The target is a YacL family protein from Vibrio.

Target sequence: MEYEFTRNIFLGEYYVRCEMGYEVVARWLQEEIATSSDKIEQINEIISQSKSNPTKTFQYLGQEISVVFEDGEVLIRENCTGQPLELEEDFSIYESESESSCGLVDFESFLASWSEFIR

Starting nanobody, numbered sequentially along the chain: QVQLQESGGGLVQPGGSLRLSCAASGDTISRYSMGWYRQAPGHQRELVAVKNSDDVSAYTESVKGRFTISRDNARKMVYLQMNSLKPEDTAVYYCNALRGGAVSRDDSGWAYWGQGTQVTVSS

The two are predicted to dock like this:
Amino acid sequence: MEYEFTRNIFLGEYYVRCEMGYEVVARWLQEEIATSSDKIEQINEIISQSKSNPTKTFQYLGQEISVVFEDGEVLIRENCTGQPLELEEDFSIYESESESSCGLVDFESFLASWSEFIR
Amino acid sequence: QVQLQESGGGLVQPGGSLRLSCAASGDTISRYSMGWYRQAPGHQRELVAVKNSDDVSAYTESVKGRFTISRDNARKMVYLQMNSLKPEDTAVYYCNALRGGAVSRDDSGWAYWGQGTQVTVSS
């Protein structure tokens, strides 16, 4: 996954762009995480849990976009519109407007690059 | 480290209501995903409802619209309001805390569990 971070120095805003097919990943980082160090720390803890328990499924619930961790893969997808997330069938019955997946190592590097950029 | 104690279970008729409570002690719960799981005899423990550290709620399909999870971080309390109860809701209900804001369908090695409270829905 290729990505670029920029800062608008006039507005003090951060901007995330990902390669075609990964637009939901850019939206997730920009809209759900933004510059929150607390959320970044929470995601890093989930990454550690996923590495220690690779056959277990972990999910970080966002307001509009959620992230699923399983078997060294990361799935980023939009939530079902206007409804609470379904837990037991969430991984098989989401009607997502957009979703993307990448490897856990690549996702970790992506998040680490963001954390460094916003420092 | 978090210790959890459930209460509020009991016997209720179909269509009735119960409110489960989960009291936490030890760490503050603000950075935990708090959840309710249930286990009927002969079945695997299943996730019922969760409220993550960012106050996002999610429910299993069979309880959506009938159950409501809430939390009070200041009092270290988590609640499950159960309405329109059905015989299928009969189970031991467990409170769960998972650090890092994660949600998991399965037991995780990093989760803390309560002892459980019995809910029985029978005429």
């Amino acid at each position: 996954m290729e990505y670029e971070f920029t800062r608008n120095i006039f507005l003090g805003e951060y901007y995330v762009r990902c390669e075609m097919g990964y637009e939901v990943v850019a939206r997730w980082l920009q809209e759900e995480i933004a510059t929150s160090s607390d959320k970044i720390e929470q995601i890093n803890e989930i990454i550690s849990q996923s590495k220690s328990n690779p056959t277990k499924t972990f999910q970080y619930l966002g307001q509009e976009i959620s992230v699923v961790f399983e078997d060294g893969e990361v799935l980023i997808r939009e939530n079902c519109t206007g409804q609470p997330l379904e837990l037991e069938e969430d991984f098989s019955i989401y009607e997502s407007e957009s979703e993307s997946s990448c490897g856990l190592v690549d996702f970790e590097s992506f998040l680490a690059s963001w954390s460094e950029f916003i420092r | 480290q978090v210790q959890l104690q459930e209460s509020g279970g009991g016997l209720v008729q179909p269509g009735g209501s119960l409110r489960l409570s989960c009291a936490a002690s030890g760490d503050t719960i603000s950075r935990y995903s708090m959840g309710w799981y249930r286990q009927a005899p002969g079945h695997q423990r299943e996730l019922v409802a969760v409220k993550n550290s960012d106050d996002v709620s999610a429910y299993t399909e069979s309880v959506k619209g009938r159950f409501t999870i809430s939390r009070d971080n200041a009092r270290k309390m988590v609640y499950l309001q159960m309405n329109s109860l059905k015989p299928e809701d009969t189970a031991v209900y467990y409170c769960n805390a998972l650090r890092g804001g994660a949600v998991s369908r399965d037991d995780s090695g990093w989760a803390y569990w309560g002892q459980g409270t019995q809910v029985t829905v029978s005429s």

Every statement about binding here rests on computed structures and outcomes, not on experiments.

The first design makes the substitution D107R in the nanobody's CDR3. The parent sequence has no reliable placement on the target, so the aspartate's partners are unknown. The design ranks lower and is set aside. It has no dependable placement either, which leaves the effect of reversing the charge unexplained.

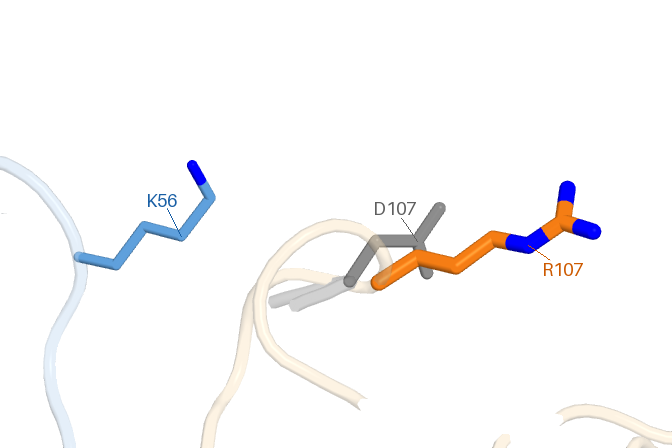
D107R near target K56, with the old side chain in gray, the new one in orange and the target in blue. Here and below, any dashes link polar atoms that lie close in one sampled model; the text follows the consensus of the predictions, so the two can differ.

R31Y in CDR1 and V56F in CDR2 together introduce two aromatic rings, at positions with no established contacts. The modelled interaction gets weaker, and both are dropped. The complex remains uncertain, and the loss of a positive charge cannot be separated from the added bulk.

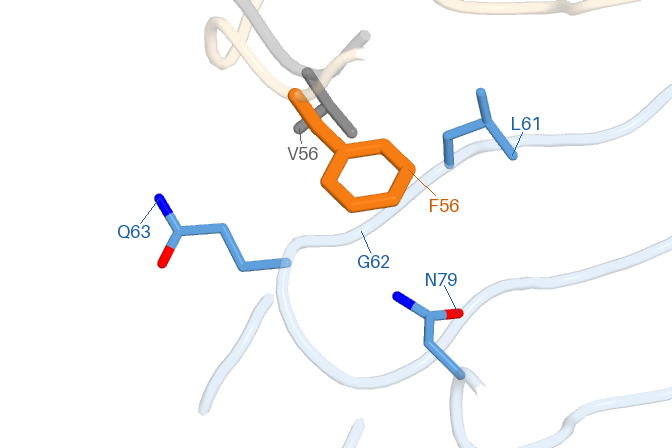
V56F with target residues L61, G62, Q63 and N79.

S53V replaces a small CDR2 hydroxyl side chain, whose partners are as yet undefined, with a branched hydrocarbon. This design underperforms in silico, so serine stays. No trustworthy contacts emerge. Valine cannot hydrogen-bond through its side chain, so one tentative reading is that the position favors a polar group.

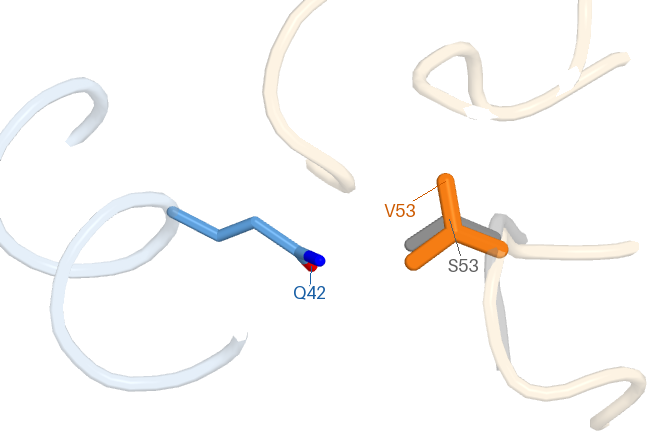
S53V beside target Q42.

The next design combines S57L in CDR2 with D107Q in CDR3, neither at a site with known partners. Predicted affinity is lower, and the parent sequence is retained. The orientation is still unresolved. Both designs that remove D107 have lost ground, although here the leucine could equally be responsible.

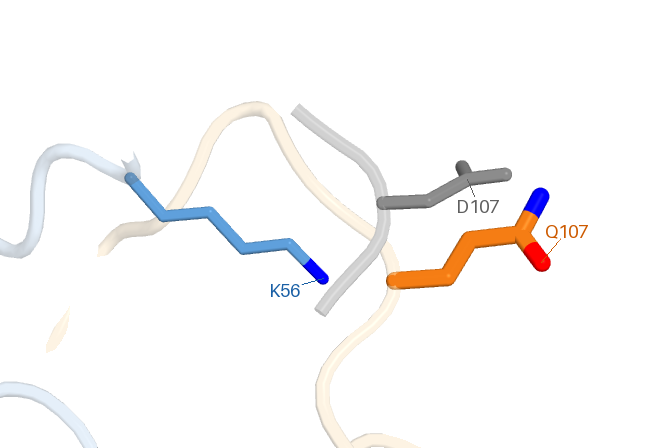
D107Q shown with target K56.

S57V, made alone, puts a compact nonpolar group in place of the same CDR2 serine. The ranking is essentially unchanged, and the substitution is not adopted. The valine only grazes target L85, probably burying too little surface to matter.

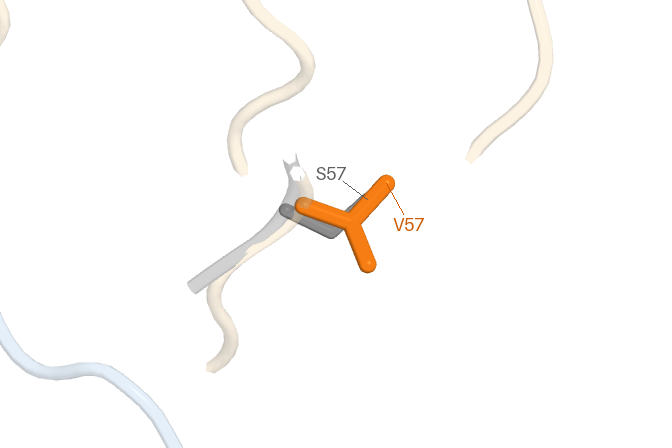
S57V, with no target residue close enough to be drawn.

D106V exchanges another CDR3 aspartate, also without assignable contacts, for a hydrophobic residue. The design ranks lower and is discarded. An aspartate can support a loop's shape or attract a positive charge, but with no credible arrangement of the complex, neither explanation can be checked.

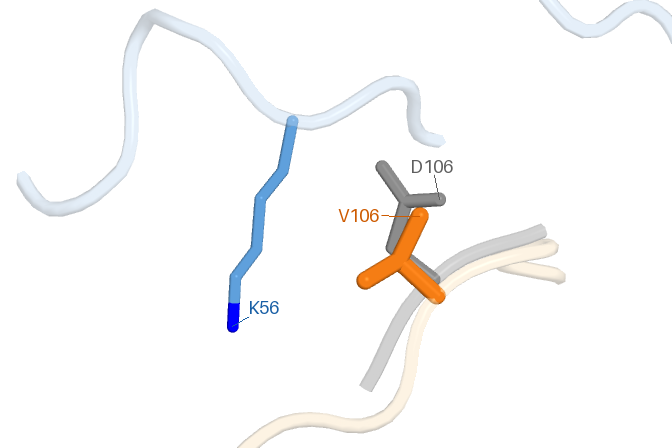
D106V and target residue K56.

Y59H in CDR2 and W110H in CDR3 turn two large aromatic residues into smaller, more polar histidines. What the original rings touch is undetermined. Predicted affinity stays about level, and the parent sequence stands. The nanobody still finds no definite position, so this says little about either site.

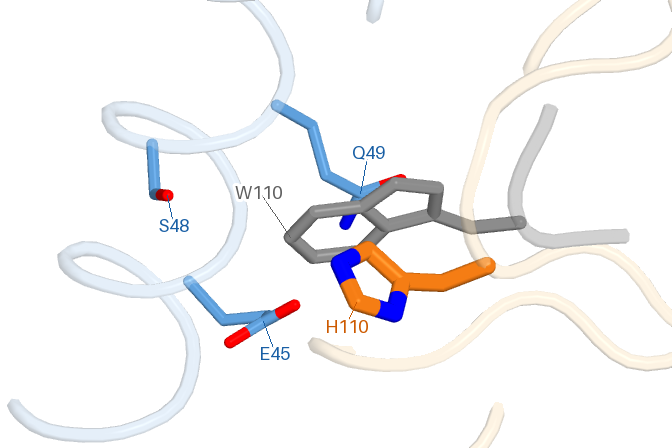
W110H with target residues E45, S48 and Q49.

A102N replaces a CDR3 methyl group, so far without a known partner, with a larger polar amide. The modelled interaction weakens, and alanine is kept. There are no reliable new contacts to interpret. A site that prefers a small nonpolar residue would behave this way, but that is only an inference.

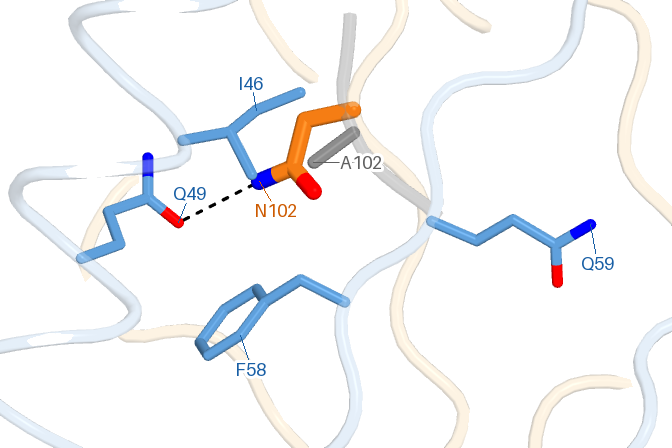
A102N among target residues I46, Q49, F58 and Q59.

D54N in CDR2 and D106T in CDR3 remove two negative charges while keeping both sites polar. Neither aspartate has defined contacts. The pair underperforms in silico and is not carried forward. Docking remains ambiguous, and although this echoes D106V, either substitution could account for the loss.

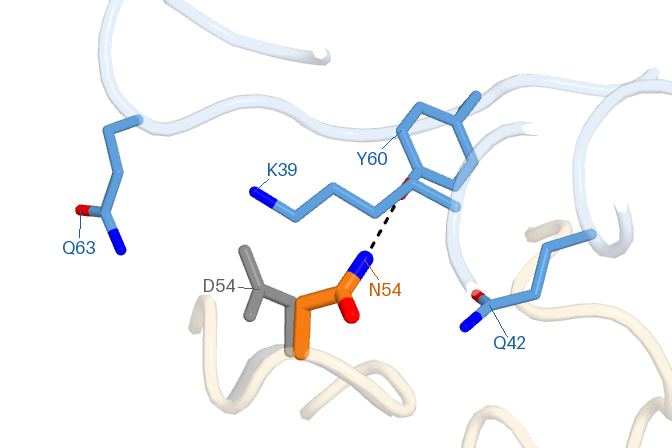
D54N with target residues K39, Q42, Y60 and Q63.

G101A adds a single methyl group to CDR3, at a glycine whose surroundings are unresolved in the parent sequence. The design ranks higher and becomes the new parent sequence. The nanobody now has a credible position, in which A101 lies against target Q42 and Y60 and makes a backbone hydrogen bond to Q42. The methyl group probably fills a small space between a target helix and strand. Alanine also allows fewer backbone conformations than glycine, which may steady the loop.

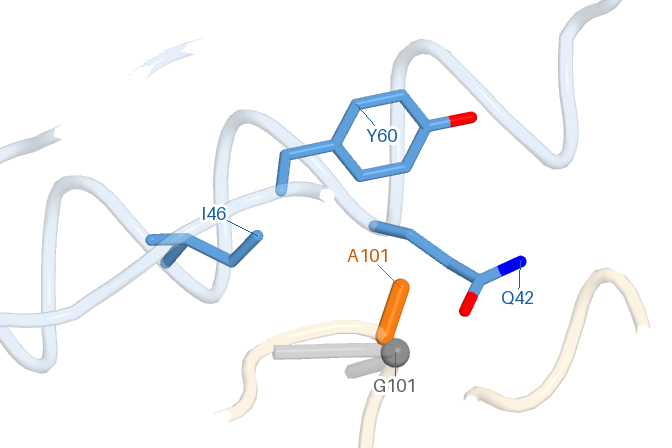
G101A with target residues Q42, I46 and Y60.

G100Q places a long polar side chain on the neighboring CDR3 glycine, which lightly brushes Q42 and E45 on the target helix. Predicted affinity is far lower, so G100 is retained. The complex loses its well-defined arrangement. Glutamine may not fit so close to the helix, or the loop may need a backbone bend that glycine makes most easily.

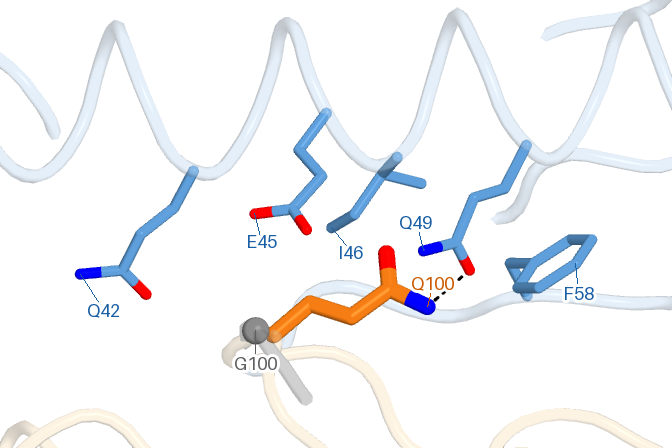
G100Q with target residues Q42, E45, I46, Q49 and F58.

G109A adds a methyl group farther along CDR3, where the glycine makes only glancing contact with target K56 and F58. The modelled interaction gets much stronger, and this design, carrying A101 and A109, becomes the parent sequence. The new alanine rests against the ring of F58. A little nonpolar surface suits an aromatic partner, and reduced loop flexibility may contribute as well. Together with G100Q, this suggests judging each glycine by its own surroundings and by the size of its replacement.

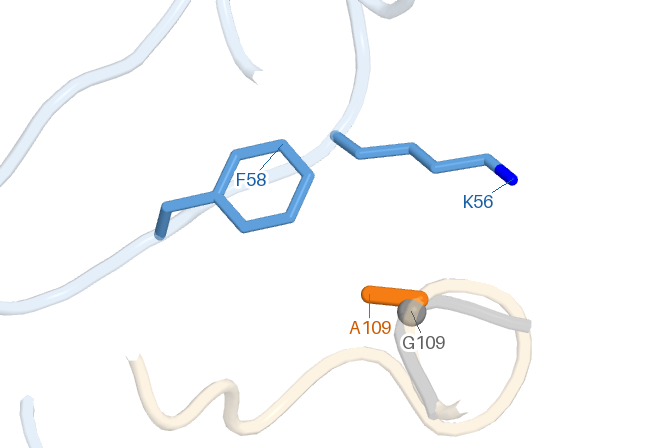
G109A beside target K56 and F58.

V50Y puts a large aromatic side chain at the start of CDR2, where the valine just reaches target L61. The design ranks far lower and is rejected. Its placement on the target is no longer dependable. A plausible reason is crowding: a faint contact does not guarantee room for a tyrosine ring.

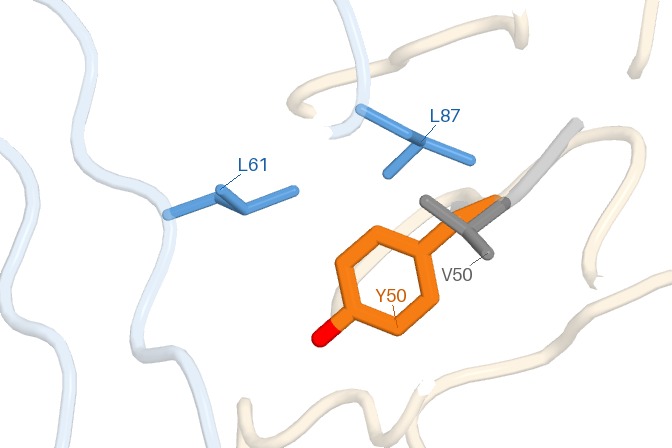
V50Y with target residues L61 and L87.

Y59V shrinks a CDR2 tyrosine that has no consistent contact with the target. In silico, the design performs about as well as the parent sequence, which remains in place. The valine skims L85, E86 and L87 in a target loop. As in the earlier design containing Y59H, losing the tyrosine makes little difference, suggesting that this position is peripheral.

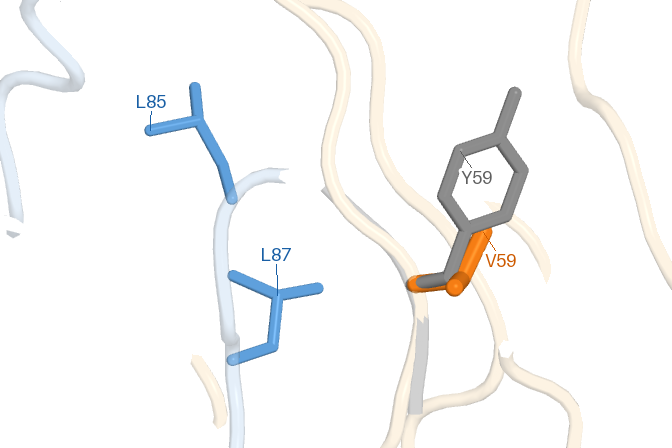
Y59V near target L85 and L87.

V103L and R105T are made together in CDR3. V103 forms a backbone-to-backbone hydrogen bond with target Q59 and nestles against Q59 and L61, while R105 has only marginal contact with target E88. Predicted affinity is much lower, and neither substitution is kept.

L103 preserves the backbone bond and the contact with L61 but no longer packs against Q59. T105 makes only fleeting contact with target T57 and Q59. Valine branches close to the backbone and favors an extended strand, so it may suit this pairing better than leucine. Removing arginine also takes a positive charge away from an acidic target loop. Either effect, or both, could explain the drop.

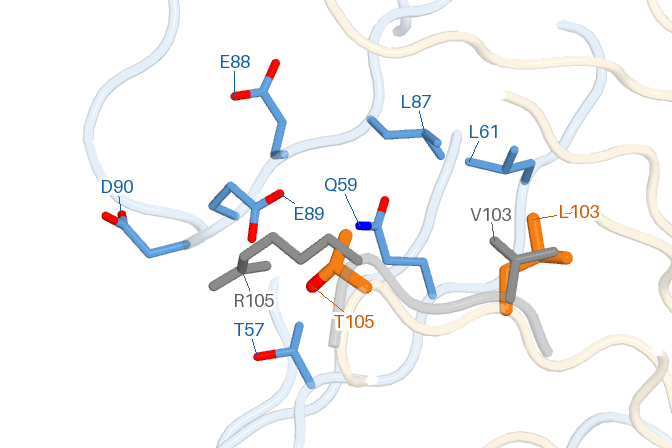
V103L and R105T with target residues T57, Q59, L61, L87, E88 and E89.

S53T and V56N both alter CDR2. S53 hydrogen-bonds to target Q42, and V56 lies against target L61, G62 and Q63. This design outperforms the parent sequence in silico, and both substitutions are carried forward.

T53 maintains the bond to Q42. Threonine is shaped like valine but has a hydroxyl, which fits the idea that S53V suffered from losing that group. N56 gives up packing with G62 and Q63, stays against L61 and adds a hydrogen bond to the L61 backbone. An amide is a natural partner for exposed backbone at the end of a strand. That bond may explain the gain, but neither substitution is tested alone.

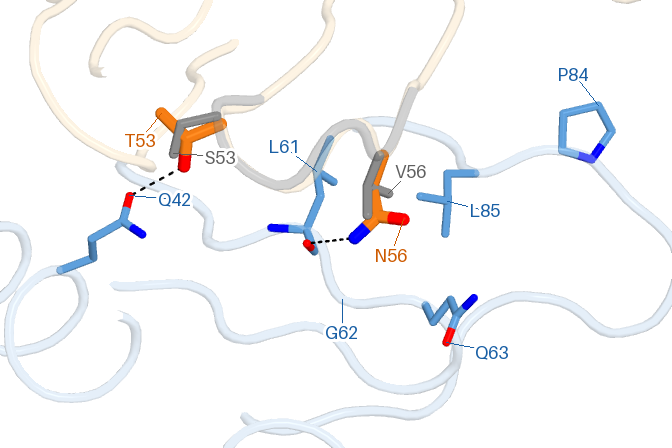
S53T and V56N with target residues Q42, L61, G62 and Q63.

The best design overall carries S53T, V56N, G101A and G109A. It ranks far higher than the starting nanobody, and its interface is predicted with confidence.

Its sequence is: QVQLQESGGGLVQPGGSLRLSCAASGDTISRYSMGWYRQAPGHQRELVAVKNTDDNSAYTESVKGRFTISRDNARKMVYLQMNSLKPEDTAVYYCNALRGAAVSRDDSAWAYWGQGTQVTVSS

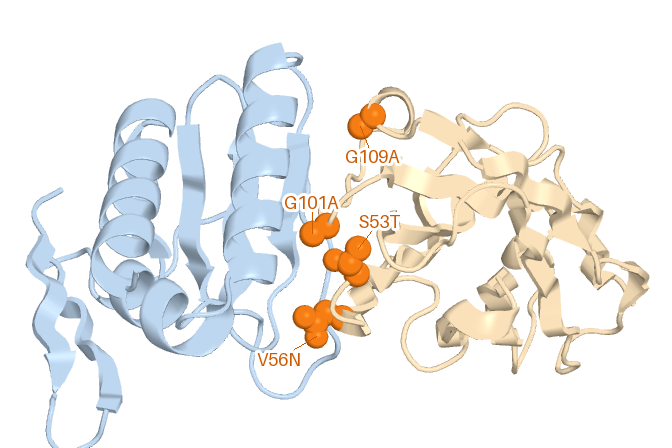
The whole final complex, with the target in pale blue, the nanobody in pale orange and the side chains that differ from the start as orange spheres.

The predictions favor a binder that lays CDR3 along the target strand from T57 to L61 and against the adjacent helix. Small or nonpolar side chains form the center. Binder A101 meets target Q42 and Y60, A102 meets I46 and F58, and L98 also covers F58. Binder V103 pairs its backbone with target Q59 and packs against Q59 and L61, while S104 and S108 hydrogen-bond at target T57 and K56. Alanine is also favored at binder position 109, although its contact with F58 is not evident in the final model.

From CDR2, the predictions favor compact hydrogen-bonding groups. Binder N52 and N56 engage the target's L61 backbone, T53 engages Q42 and D54 engages Y60, with A58 adding nonpolar contact to L61 and L85. Around this center, arginines answer the target's acidic residues: binder R31 pairs with D38, R99 with E45 and R105 with E89. R99 also hydrogen-bonds through its backbone to target Q49, and R105 to the backbone of target L87. Many of these contacts are seen in the model without being tested individually.

The predictions disfavor bulk at binder positions 50 and 100, and the V103L and R105T combination. With less structural support, they also argue against an amide at 102, losing the hydroxyl at 53, and replacing D106 or D107. Positions 57 and 59 offer little in the variants tried. The modelled gains come from adding methyl groups and well-placed hydrogen-bonding groups to an interface that appears to leave little spare room.